Client: How does a small helical protein grip a site where greasy rings and leucines sit among charged side chains? The target is dihydrofolate reductase from Corynebacterium.

Target sequence: MKGAIWAQSVDGVIGNGKAMPWHVPEDLAHFKEVTMGSPVVMGRRTWESLPARFRPLPGRENFVLSRSQPGDWSAGATVISDLVNAPVHDAWVIGGGQVYAATLGHVNRLEITVMDANVASFYGEDAVFAPNIPRGFSRVRETEWMTSTDGHLILPGRGPSELPLKYKFLTYERKDAA

Starting binder: DERIEEIVEALESLFEEGGEYYVFRLLLISFDKEEVDELFRAFIKRFKKKGNSRLARFFKRIFRFFRKR

In silico complex, binder last:
């Protein structure tokens, strides 16, 4: 596969299985820019997190990695049971955490957004963490910290944060043997 | 067209249920600038008939974000 893309906090949280703990429009635009025109691979939970009228993600072939049979739940996507024989060579893996863990051995590039916040303590046992970056990847790009114009933390039991939320983009690439 | 109207209706419902951050996310990951502009124009026509100022102000914020990029 081409790569995997995710956003995480400094302490490694990508969400709680339901929502992300932030609103950062610049990251949402980055996600679309990276994935548009390429196939995307996701888990069933991530697929079902999209409202029906927003499925499939437009301009991208949608693949769902699942052992379940295709049905009404998967309308608009192609259900695949594994990556080896699936037509996902140019695809981006877009989540969730279990799918990242299952697929990182097959990707060549990582596009990671880091949110300048520690949020794990707010989720406790519900926190879902980013996978460890496999050996053989090198960081080839890192932006400076940028301030989101409208970025906020969205934490359980609290209103949106008023402090500016900073973020940066990291790119990792698998080292070539040559 | 009818697809645009269906999306506009869905956004109104999703805004009421999930709030502005949820709708903002759906728009930014799904549509390009031209498509958001088309949806915005459809919203404006609809608001002249219905008068939902909260949603209109919210949508103007999204459109302003696209303009700055």

Consultant: It has to cover the nonpolar patches without stranding polar groups. Every structure and binding outcome here comes from computation, not experiment.

Client: Binder Leu26 rests against the target's Pro51 and Phe54. What does L26I do?

Consultant: Predicted affinity falls sharply, and no reliable bound structure emerges. Isoleucine branches closer to the backbone, which probably spoils the fit.

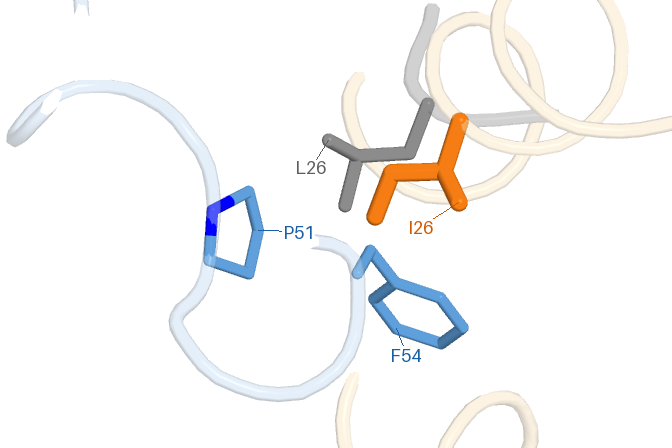
L26I beside target Pro51 and Phe54, with the old side chain gray, the new orange and target residues blue. Here and below, any dashes link polar atoms that lie close in one sampled model; the description keeps to bonds found in a majority of the models.

Client: What about L11W, Y22M, L28W and S30L together? The original residues touch target Phe54, Pro51, Pro25 with Leu28, and Pro58, respectively.

Consultant: The result is a large fall in predicted affinity, with no dependable pose. Three side chains grow, so crowding is plausible, but no single mutation can be blamed.

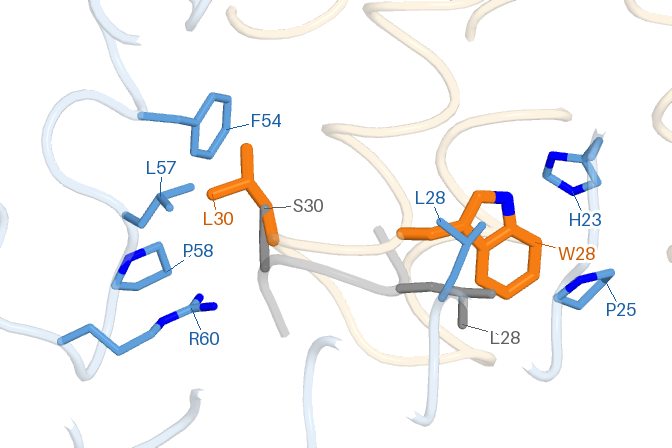
S30L and L28W amid target Pro25, Leu28, Phe54 and Pro58.

Client: And R61I? Binder Arg61 has no lasting contact with the target.

Consultant: Predicted affinity drops steeply, leaving the binder's placement uncertain. The contacts don't explain it.

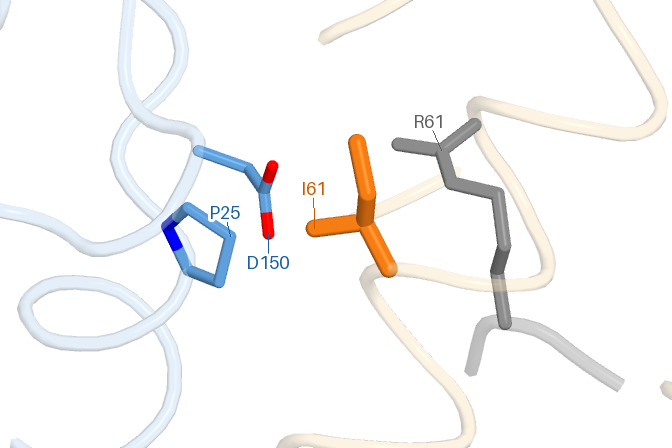
R61I with target Pro25 and Asp150.

Client: Binder Tyr21 lies against target His23, His152, Ile154 and Pro160. How does Y21F fare?

Consultant: Predicted affinity falls a long way, and no convincing complex forms. Only a hydroxyl is removed, suggesting that a polar group matters near these histidines.

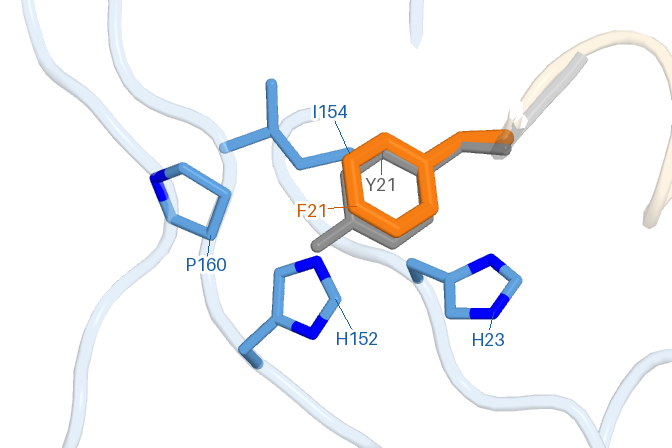
Y21F among target His23, His152, Ile154 and Pro160.

Client: What does R61F do in place of that unengaged arginine?

Consultant: Again predicted affinity plunges, without a trustworthy pose. Two hydrophobic replacements behave alike, so the position may need charge or polarity.

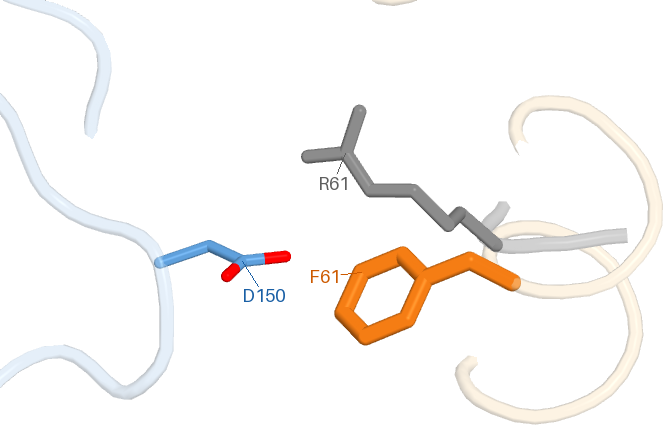
R61F near target Asp150, with the variant overlaid on the earlier design's pose.

Client: Binder Leu28 meets the target's Pro25 and its own Leu28. What about L28V?

Consultant: Predicted affinity rises, and this variant becomes the incumbent. Valine keeps the contact with target Leu28 and adds a backbone hydrogen bond to target Lys32. Binder Phe24 also reaches target Leu28, though binder Phe65 loses Glu26 and Ala29. The shorter side chain may let the helix sit closer.

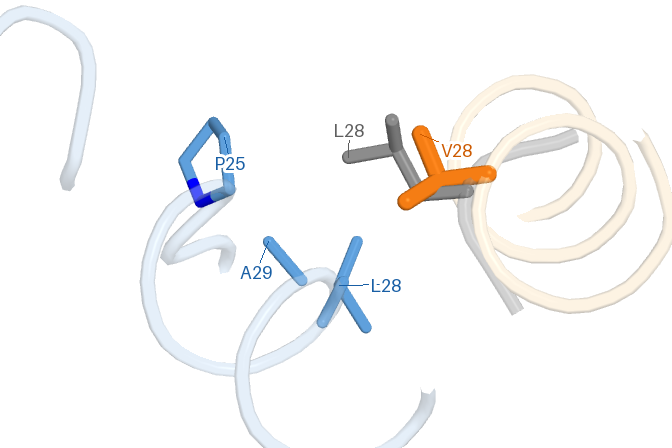
L28V beside target Pro25, Leu28 and Ala29.

Client: What does E12I do? Binder Glu12 makes no steady target contact.

Consultant: Predicted affinity is essentially unchanged, so the incumbent stays. The isoleucine finds no partner either, and a new contact between binder Ile7 and target Phe54 brings no evident benefit.

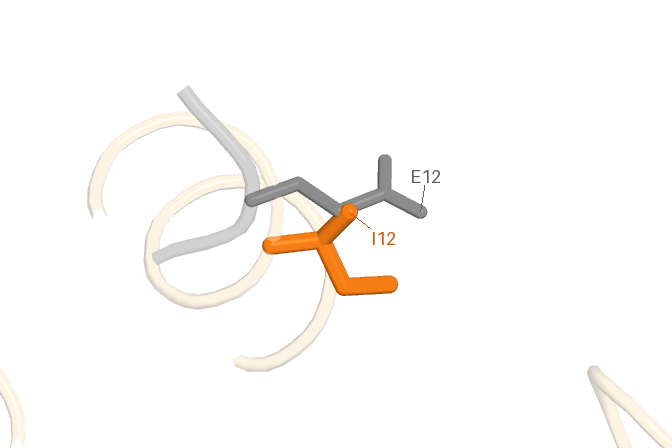
E12I, with no target residue near enough to draw.

Client: Suppose R3E joins L11R. Binder Arg3 has no regular partner, while Leu11 touches target Phe54.

Consultant: Predicted affinity falls heavily, and the pose becomes unreliable. Arginine may put charge against a nonpolar patch, although the charge reversal at position 3 could also contribute.

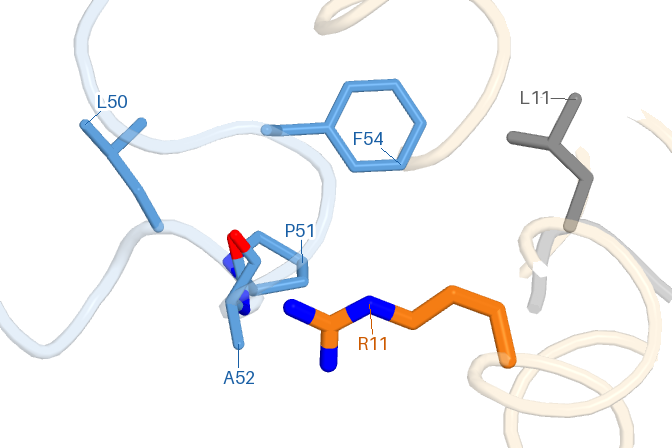
L11R near target Leu50, Pro51 and Phe54, overlaid on the earlier design's pose.

Client: And V28D with K68R? Binder Val28 contacts target Leu28 and Lys32, and Lys68 only grazes target Thr149.

Consultant: There is a steep fall in predicted affinity and no credible docking. Burying aspartate against leucine is the likelier cost, but the mutations aren't separated.

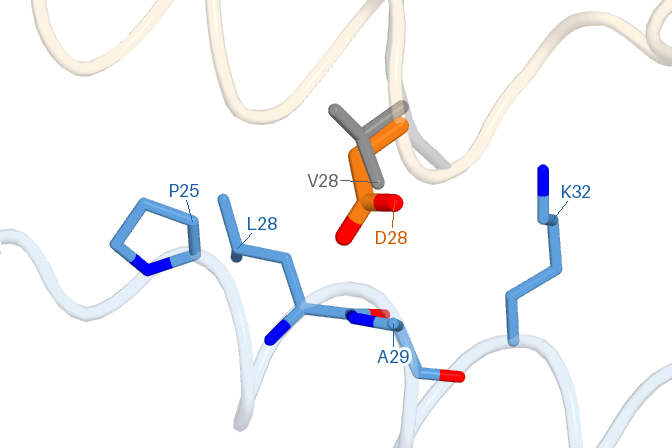
V28D near target Pro25, Leu28, Ala29 and Lys32, overlaid on the earlier design's pose.

Client: Binder Glu6 forms a salt bridge with target Arg53, and Ala10 leans on the same arginine. What happens with E6L and A10D?

Consultant: Predicted affinity rises, and both mutations enter the incumbent. Asp10 takes over the salt bridge, while Leu6 and Ile7 lie against Arg53. Binder Arg3 gains hydrogen bonds to the target backbone at Arg53 and Pro56. Binder Leu11 loses Phe54, and Tyr22 loses a hydrogen bond to target Ser49. The pair probably suits arginine's two parts, a charged tip and a hydrocarbon stem.

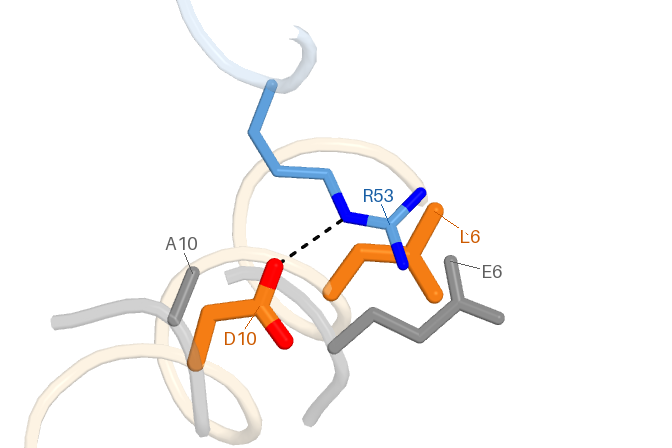
E6L and A10D around target Arg53.

Client: Binder Ile7 now touches target Arg53 and Phe54. What about I7K?

Consultant: Predicted affinity falls. Lysine keeps both contacts and hydrogen bonds to Arg53's backbone, and binder Tyr22 regains Ser49. However, binder Arg3 loses both backbone bonds, and Arg25 leaves target Met20. Extra positive charge may be unwelcome among these arginines.

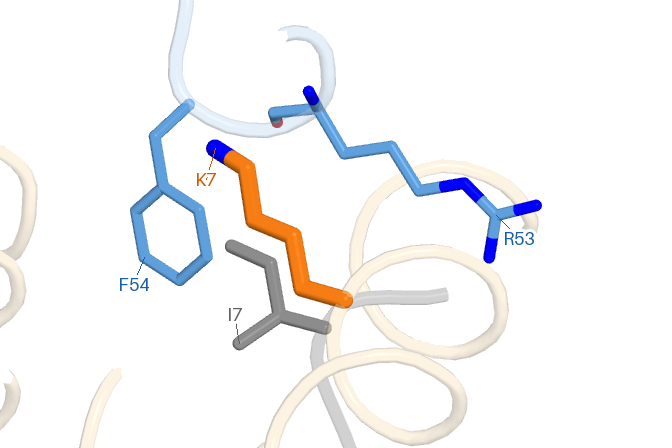
I7K beside target Arg53 and Phe54.

Client: What if I7K comes with Y21N? Besides Ile7's contacts, the incumbent has Tyr21 against target His23, His152 and Ile154, with a hydrogen bond to His152.

Consultant: This variant also falls below the incumbent in predicted affinity. Lys7 has no steady contact, and Arg3's bonds vanish again. Asn21 keeps His23 and the His152 bond, and binder Arg61 bonds to His23. Since I7K is costly alone, asparagine need not be responsible.

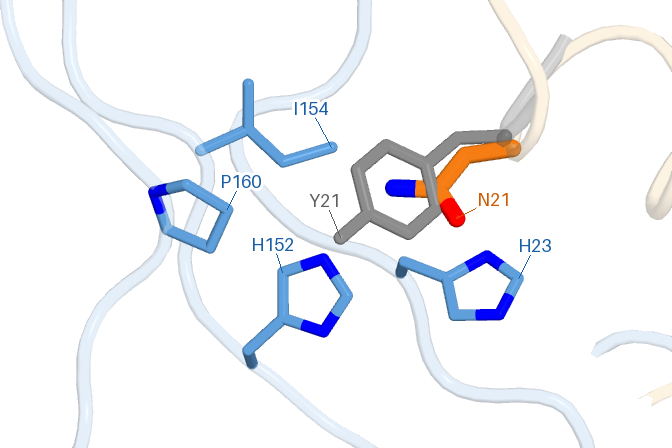
Y21N among target His23, His152, Ile154 and Pro160.

Client: How about I7F with L26F? Both original residues touch target Phe54, with Ile7 also on Arg53 and Leu26 on Pro51.

Consultant: Predicted affinity falls sharply. Both rings keep those contacts, and Phe26 adds target Leu50, but binder Arg3 loses its backbone bonds and Leu6 leaves Arg53. The added bulk may displace the first helix.

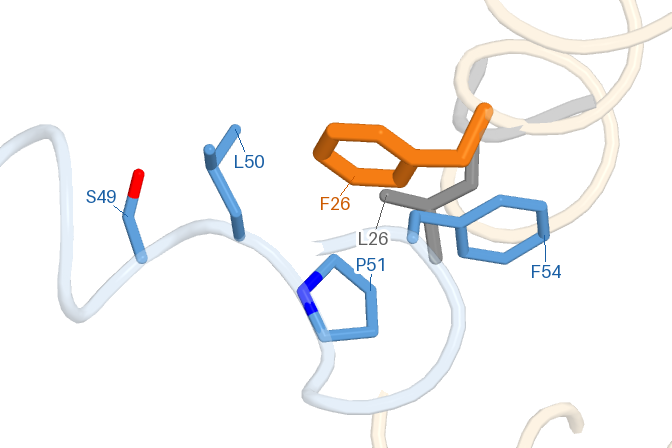
L26F beside target Ser49, Leu50, Pro51 and Phe54.

Client: And Y21S with V28W? Binder Tyr21 holds the target histidines and Ile154, and Val28 holds target Leu28 and Lys32.

Consultant: Down goes predicted affinity, by a wide margin, with no well-defined pose. Serine may be too short to reach His152, or tryptophan too large for its space.

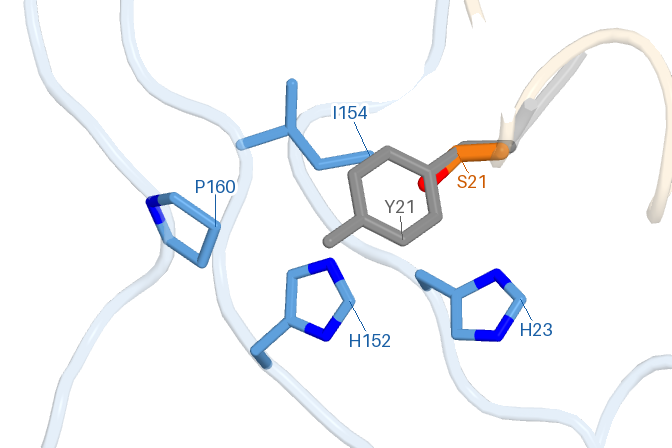
Y21S among target His23, His152, Ile154 and Pro160.

Client: What about Y21N, F24Y, R25K and R69Q? Binder Tyr21 has those same partners. Phe24 touches target His23, Pro25 and Leu28, Arg25 touches Met20 and Leu28, and Arg69 touches Ala29.

Consultant: Predicted affinity rises, and all four are carried forward. Asn21 keeps His23 and the His152 bond, and Tyr24 keeps all its position's partners. Lys25 retains only Leu28, while Gln69 just brushes Ala29. Binder Tyr22 now hydrogen bonds to the backbone of target Ser49, and Arg61 to His23. These bonds may account for the gain, though no mutation can take sole credit.

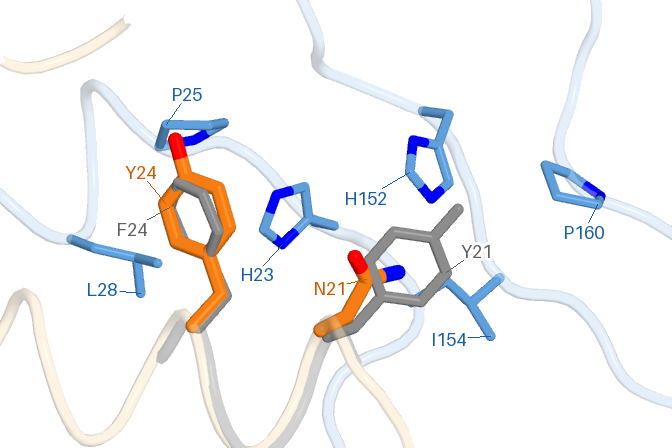
Y21N and F24Y near target His23, Pro25, Leu28 and His152.

Client: Which design is best overall?

Consultant: That one, with predicted affinity far above the starting binder's and a confidently modelled interface. It carries E6L, A10D, Y21N, F24Y, R25K, L28V and R69Q.

Final binder: DERIELIVEDLESLFEEGGENYVYKLLVISFDKEEVDELFRAFIKRFKKKGNSRLARFFKRIFRFFRKQ

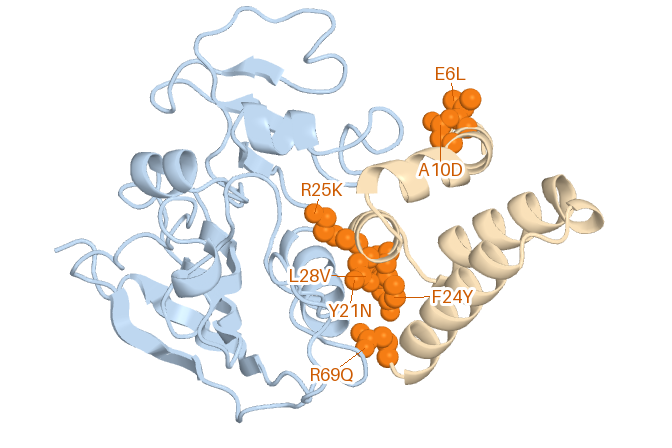
The whole final complex, with the target pale blue, the binder pale orange and the side chains that differ from the start as orange spheres.

Client: So what does this target want?

Consultant: The predictions favor closely fitted hydrophobic side chains: binder Leu26 against target Pro51 and Phe54, a compact Val28 against target Leu28, and Ile29 against target Leu28, Phe31 and Leu57. Binder Tyr24 and Phe65 supply rings over target Pro25, while the backbone at binder positions 28, 29 and 31 hydrogen bonds to target Lys32 and Arg60.

Around target Arg53, they favor an acid at binder position 10 and aliphatic residues at 6 and 7, with Arg3 free to reach the target backbone. Near the target histidines, they favor a polar residue at 21 that can reach His152, and arginine at 61.

They argue against isoleucine at 26, lysine at 7, phenylalanine at 21 and hydrophobic replacements at 61. Bulky rings at 7, 11, 26 or 28 and charges at 11 or 28 also look risky, though that evidence comes only from combined mutations.